The target is an OmpR/PhoB-type domain-containing protein from Alphaproteobacteria.

Target sequence: MILDPDRHLCKWKEQVVKLTVTEFLMIKALILRPGHVKSRDQLMDAAYGESVFLDDRTIDSHIKRLRRKFRVIDPDFDQIETLYGIGYRYGND

Starting nanobody, numbered sequentially along its chain: QVQLVESGGGLVQAGGSLRLSCAASGFTSPITLMAWYRQAPGKEREWVAAILIAFNETKYADSVKGRFTISRDNAKNTVYLQMNSLKPEDTAVYYCYVLSDGSYWGQGTQVTVSA

All structures and binding effects here come from computer prediction, not from measurement.

## Positions 33 and 55

What happens when the binder takes two substitutions together, L to W at position 33 and F to L at position 55? In the starting design, our baseline, L33 in CDR1 rests against the target's L32, and F55 in CDR2 lies across its L3, P5, F24 and K28.

Computed binding drops sharply, and the mutant has no reliable pose. Tryptophan may crowd its site, or leucine may cover too little of the hydrophobic patch, but the pair cannot tell us which.

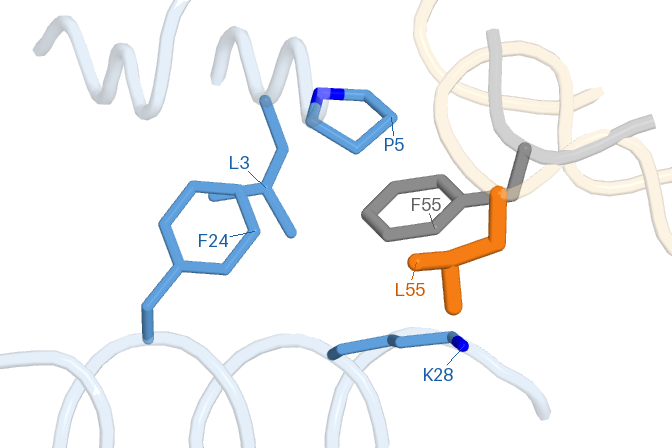
F to L at position 55, overlaid on the baseline pose by target L3, P5, F24 and K28, with the old side chain gray, the new one orange and the target blue. Dashes in these pictures mark polar contacts in a single prediction; the text counts only contacts that most of the models share.

## Proline at 57

Binder E57, in CDR2, forms a salt bridge with the target's K28. How does E to P at position 57 fare?

The mutant is predicted to bind far more weakly, with no dependable placement on the target. Proline removes the negative charge and restricts the backbone, and either could be responsible.

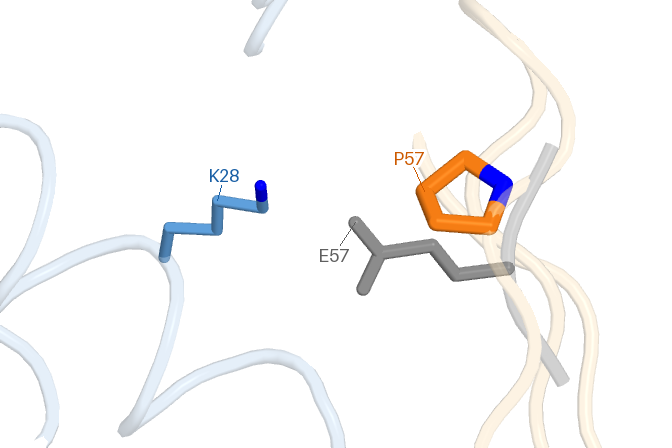
E to P at position 57, beside target K28.

## Histidine at 55

What about F to H at position 55, exchanging the ring that covers the target's L3, P5, F24 and K28 for another?

This is expected to hurt badly, and no convincing complex emerges. Histidine is smaller and more polar, so the patch probably needs a broad nonpolar surface rather than just any ring.

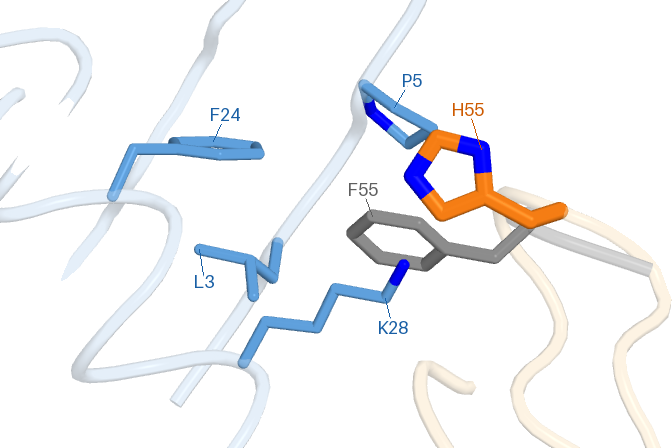
F to H at position 55, overlaid on the baseline pose near target L3, P5, F24 and K28.

## Arginine at 97

In CDR3, binder Y97 lies against the target's P34. What does Y to R at position 97 do?

Computed binding goes down steeply, leaving the pose uncertain. Aromatic rings stack well on proline, and a flexible, charged arginine is likely a poor substitute for that flat face.

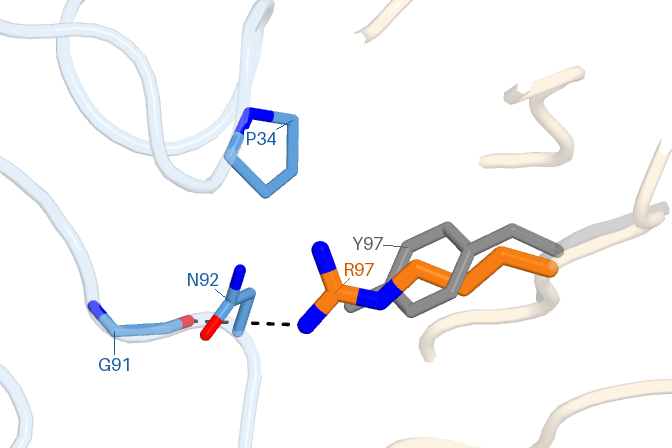
Y to R at position 97, with target P34, G91 and N92.

## Glutamate at 97

How does the opposite charge behave next to the target's P34, with Y to E at position 97?

It too is predicted to bind much worse, without a trustworthy pose. Since both charges lose, the missing ring is a likelier cause than the sign of the charge.

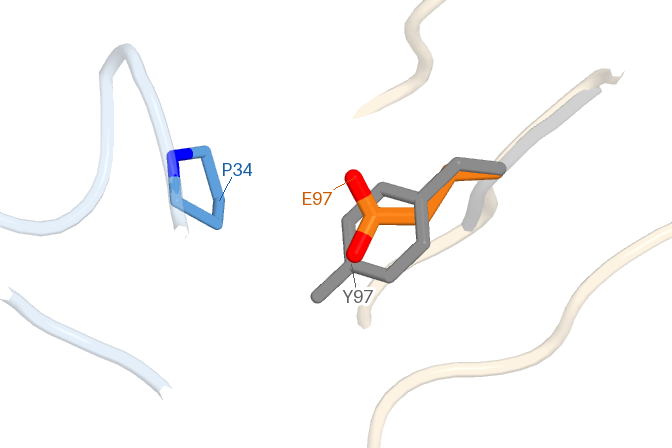
Y to E at position 97, overlaid on the baseline pose at target P34.

## Tyrosine at 52

Binder L52, in CDR2, sits against the target's K28. What follows from L to Y at position 52?

The mutant is far inferior by the score and cannot be placed with confidence. The larger, stiffer tyrosine may not fit against the target helix the way leucine does.

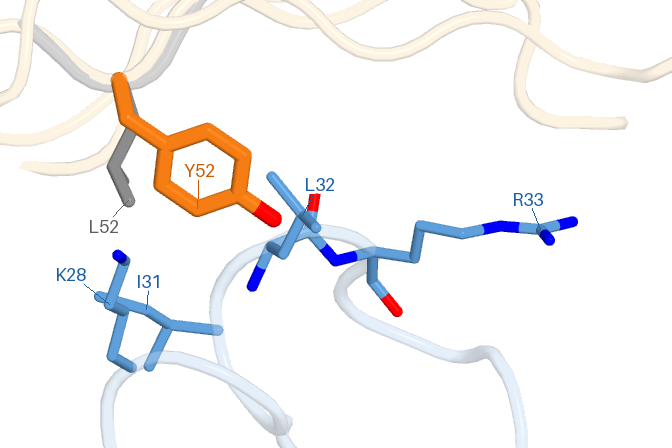
L to Y at position 52, overlaid on the baseline pose near target K28, I31, L32 and R33.

## Lysine at 99

Binder L99, in CDR3, nestles against the target's I31 and Y90. Where does L to K at position 99 lead?

Predicted binding is much weaker, and no reliable pose is found. Burying a charge against these largely nonpolar side chains is probably costly.

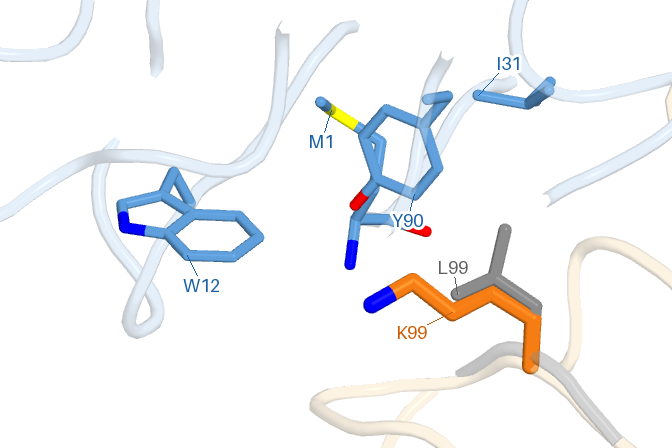
L to K at position 99, overlaid on the baseline pose among target M1, W12, I31 and Y90.

## Glutamine at 57

E to Q at position 57 keeps the shape of the residue that pairs with the target's K28 but removes its charge. What is the effect?

Computed binding goes down, though less than with proline. Q57 still reaches K28, now through a neutral hydrogen bond, which suggests that the charge itself contributes.

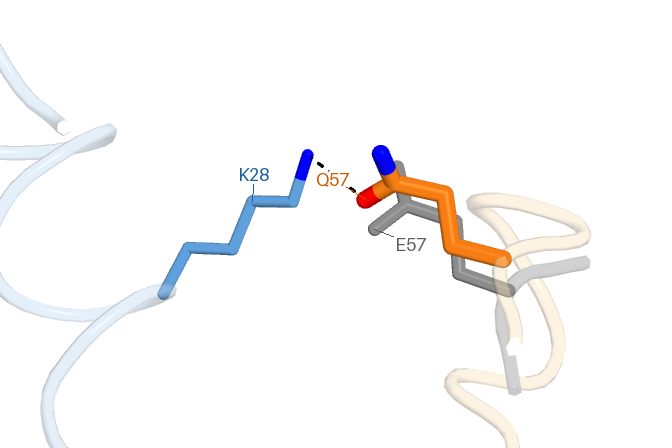
E to Q at position 57, facing target K28.

## Glycine at 99

What comes of L to G at position 99, which removes the side chain touching the target's I31 and Y90?

The substitution is expected to hurt severely, and the pose becomes uncertain. Taken with lysine, this suggests that the site needs nonpolar bulk, although glycine may also loosen the loop.

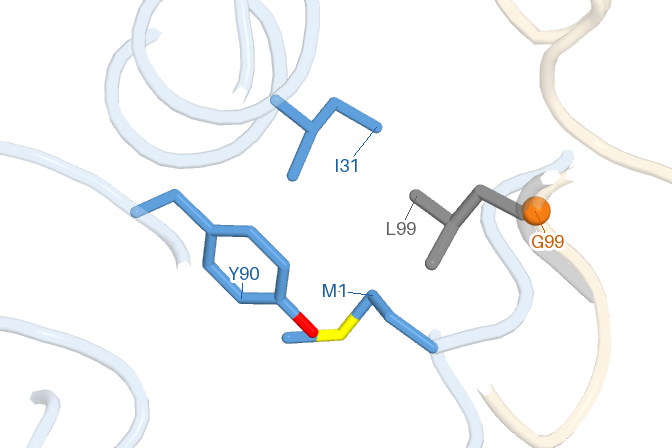
L to G at position 99, overlaid on the baseline pose near target M1, I31 and Y90.

## Tryptophan at 100

Binder S100, in CDR3, makes a backbone-to-backbone hydrogen bond with the target's M1. How does S to W at position 100 turn out?

The mutant is predicted to bind far more tightly and becomes the baseline. W100 keeps the same bond, so its own contacts do not explain the gain.

Elsewhere, binder L33 now meets target P34, binder Y97 meets target N92, and binder S103 hydrogen-bonds to that residue's backbone. Binder W47 and A54 lose their packing against target H36 and P5, respectively. The tryptophan may subtly reseat the nanobody.

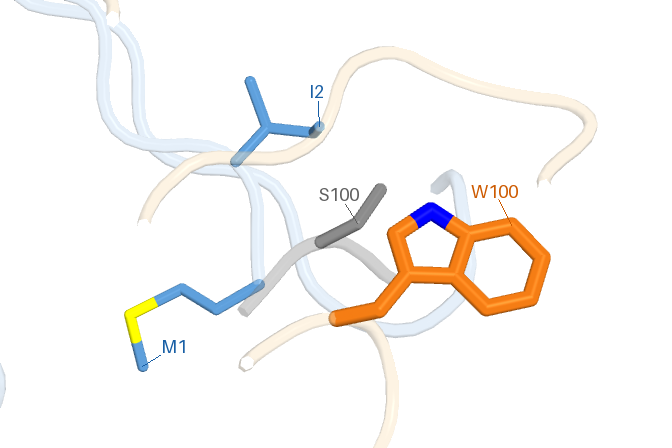
S to W at position 100, beside target M1 and I2.

## Isoleucine at 33

Binder L33 now touches the target's L32 and P34. What difference does L to I at position 33 make?

Predicted binding is worse. I33 contacts target I31 instead, while binder P30 loses target I2 and binder L52 loses its contact with I31. Isoleucine branches closer to the backbone, so leucine's shape seems to matter along with its hydrophobicity.

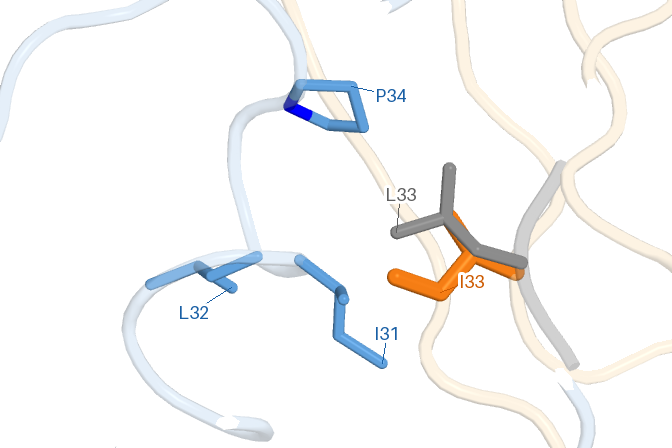
L to I at position 33, with target I31, L32 and P34.

## Serine at 97

Binder Y97 rests on the target's P34 and N92 in this baseline. How does Y to S at position 97 compare?

Computed binding falls a long way, with no credible pose. Serine offers a hydroxyl but little packing surface, which again points to the ring.

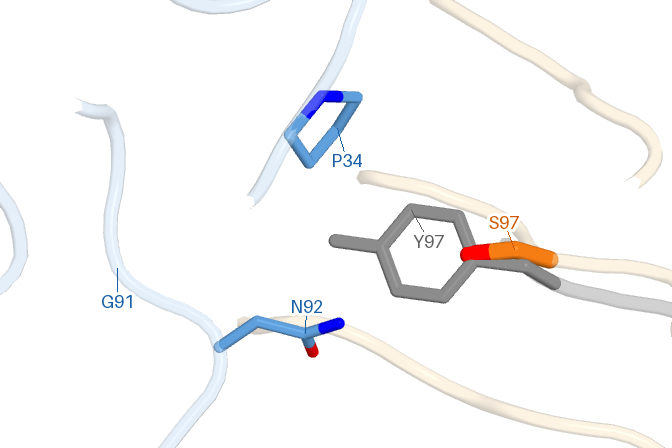
Y to S at position 97, near target P34, G91 and N92.

## Positions 52 and 57

Binder L52 touches the target's K28, I31 and L32, and E57 holds the salt bridge to K28. What do L to V at position 52 and E to L at position 57 do together?

The mutant is predicted to bind much more weakly. V52 retains only L32, and L57 merely grazes K28 and L32. Binder A54 gains target L3, but binder P30, K59 and S103 all lose contacts. The shorter reach at 52 and the lost charge at 57 are both plausible causes, and this mutant does not separate them.

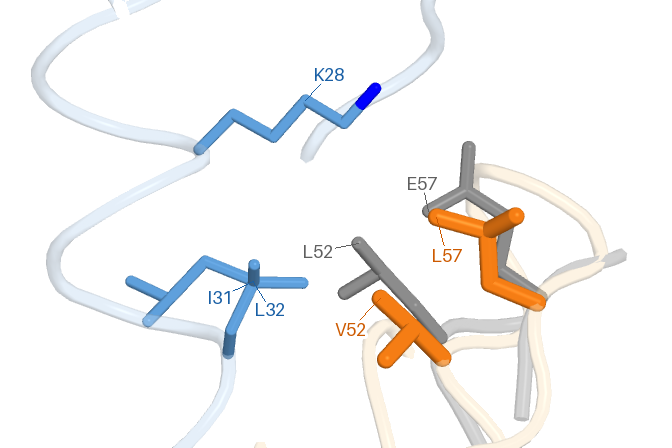
L to V at position 52 and E to L at position 57, with target K28, I31 and L32.

## Valine at 32

Binder T32, in CDR1, hydrogen-bonds to the backbone of the target's M1 and L3. What happens with T to V at position 32, a methyl in place of the hydroxyl?

Computed binding is about the same, and the baseline keeps threonine. V32 packs against M1, perhaps making up for the lost hydrogen bonding.

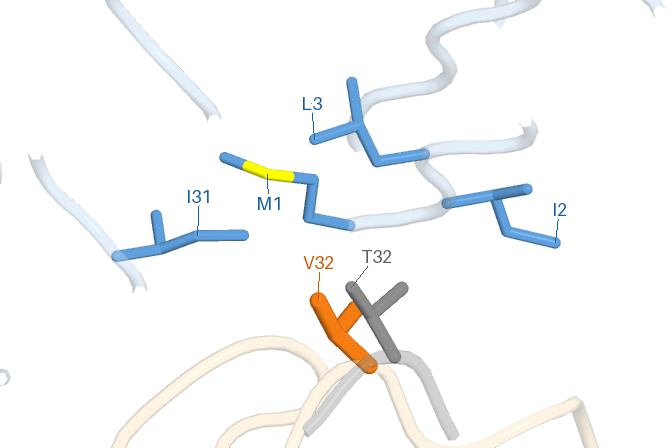
T to V at position 32, among target M1, I2, L3 and I31.

## Phenylalanine at 29

Binder S29, in CDR1, only brushes the target's I2 and E14. What is the result of S to F at position 29?

Computed binding goes up, and F29 joins W100 in the baseline. The ring settles against I2 and E14, probably covering surface that serine left exposed. This appears to outweigh losing binder P30's contact with I2 and binder S103's hydrogen bond to the target's N92 backbone.

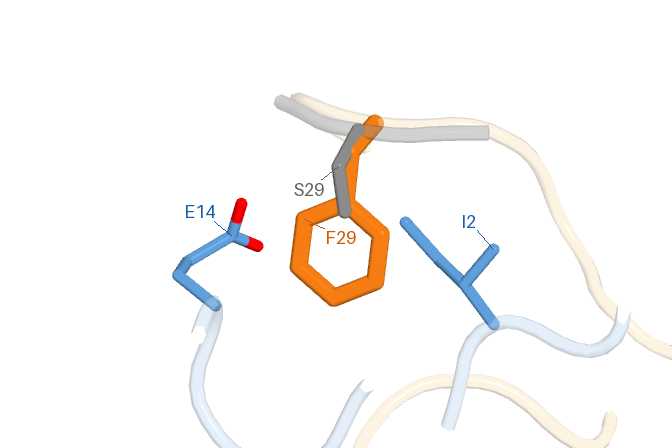
S to F at position 29, beside target I2 and E14.

## Serine at 54

Binder A54, in CDR2, makes only glancing contact with the target's L3, D4 and P5. How does A to S at position 54 play out?

Predicted binding is essentially unchanged, so the baseline stays. S54 hydrogen-bonds to the L3 backbone, and binder T32 regains its own bond there. These bonds may only repay the cost of stripping water from the polar groups.

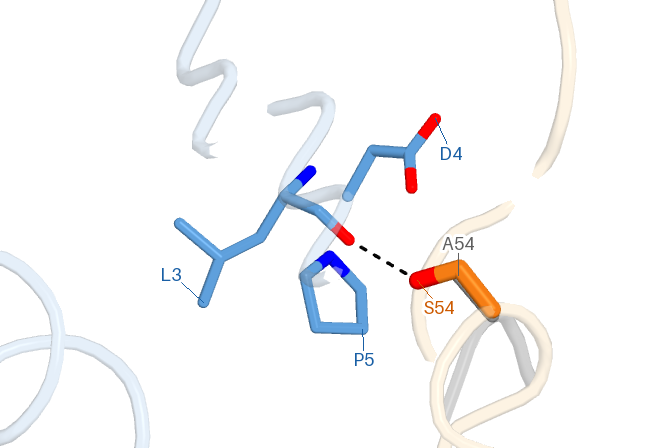
A to S at position 54, with target L3, D4 and P5.

## Glycine at 97

What does Y to G at position 97 do where the binder meets the target's P34 and N92?

This mutant is far inferior by the score and has no dependable pose. Arginine, glutamate, serine and glycine all lack an aromatic face, the simplest explanation for their shared result.

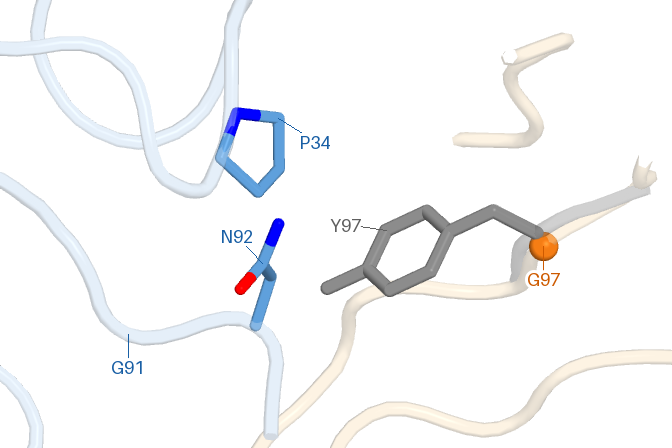
Y to G at position 97, overlaid on the baseline pose near target P34, G91 and N92.

## Positions 54 and 103

Binder A54 skims the target's L3, D4 and P5, while S103, in CDR3, rests against its N92. What happens when A to S at position 54 is paired with S to N at position 103?

The mutant is predicted to bind better, and both substitutions are kept. N103 hydrogen-bonds to target Q79 and the backbone of G91 and D93, and packs against N92 and D93. Binder S54 and T32 again bond to the L3 backbone, and binder D101 now touches target K13.

Because S54 alone made no real difference, N103 probably supplies the gain, though the two may cooperate. Its longer amide side chain can both donate and accept hydrogen bonds, which suits this polar loop.

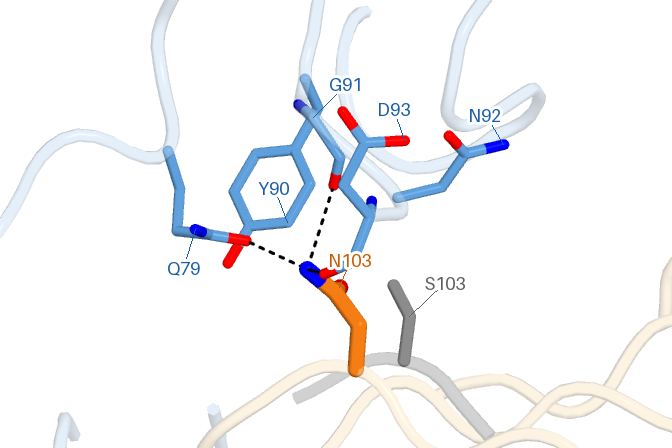
S to N at position 103, with target Q79, Y90, G91, N92 and D93.

## What the target asks of a binder

The best design carries F29, S54, W100 and N103. It has a confidently modelled interface and is predicted to bind far better than the starting nanobody.

Final sequence: QVQLVESGGGLVQAGGSLRLSCAASGFTFPITLMAWYRQAPGKEREWVAAILISFNETKYADSVKGRFTISRDNAKNTVYLQMNSLKPEDTAVYYCYVLWDGNYWGQGTQVTVSA

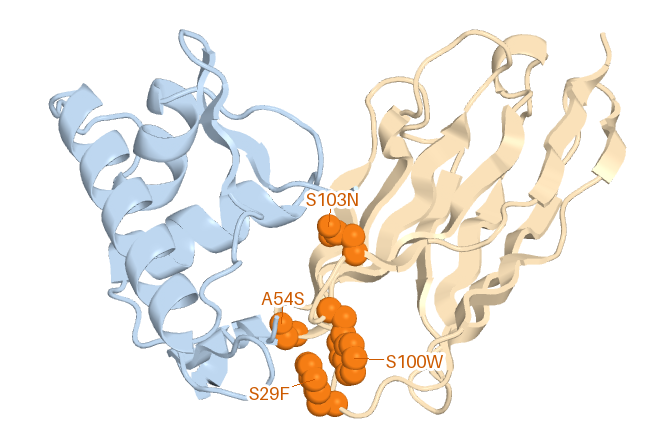
The whole final complex, with the target pale blue, the binder pale orange and the side chains that differ from the start as orange spheres.

The predictions favor a well-fitted hydrophobic core. On the binder, that means F55 over the target's L3, P5, F24 and K28, Y97 against its P34, and L99 against its I31 and Y90. Leucine is also preferred at binder positions 33 and 52, along the target's K28 to P34 stretch, with the negative charge of E57 paired to K28.

Around that core, they favor tryptophan at binder position 100, for reasons the contacts leave unclear, phenylalanine at 29 to cover the target's I2 and E14, and probably asparagine at 103 to bond with its Q79 and the backbone of G91 and D93. Binder position 32 accepts threonine or valine, and 54 accepts alanine or serine.

The predictions argue against charged or tiny side chains at 97 and 99, histidine at 55, tyrosine at 52, isoleucine at 33, and any loss of the charge at 57.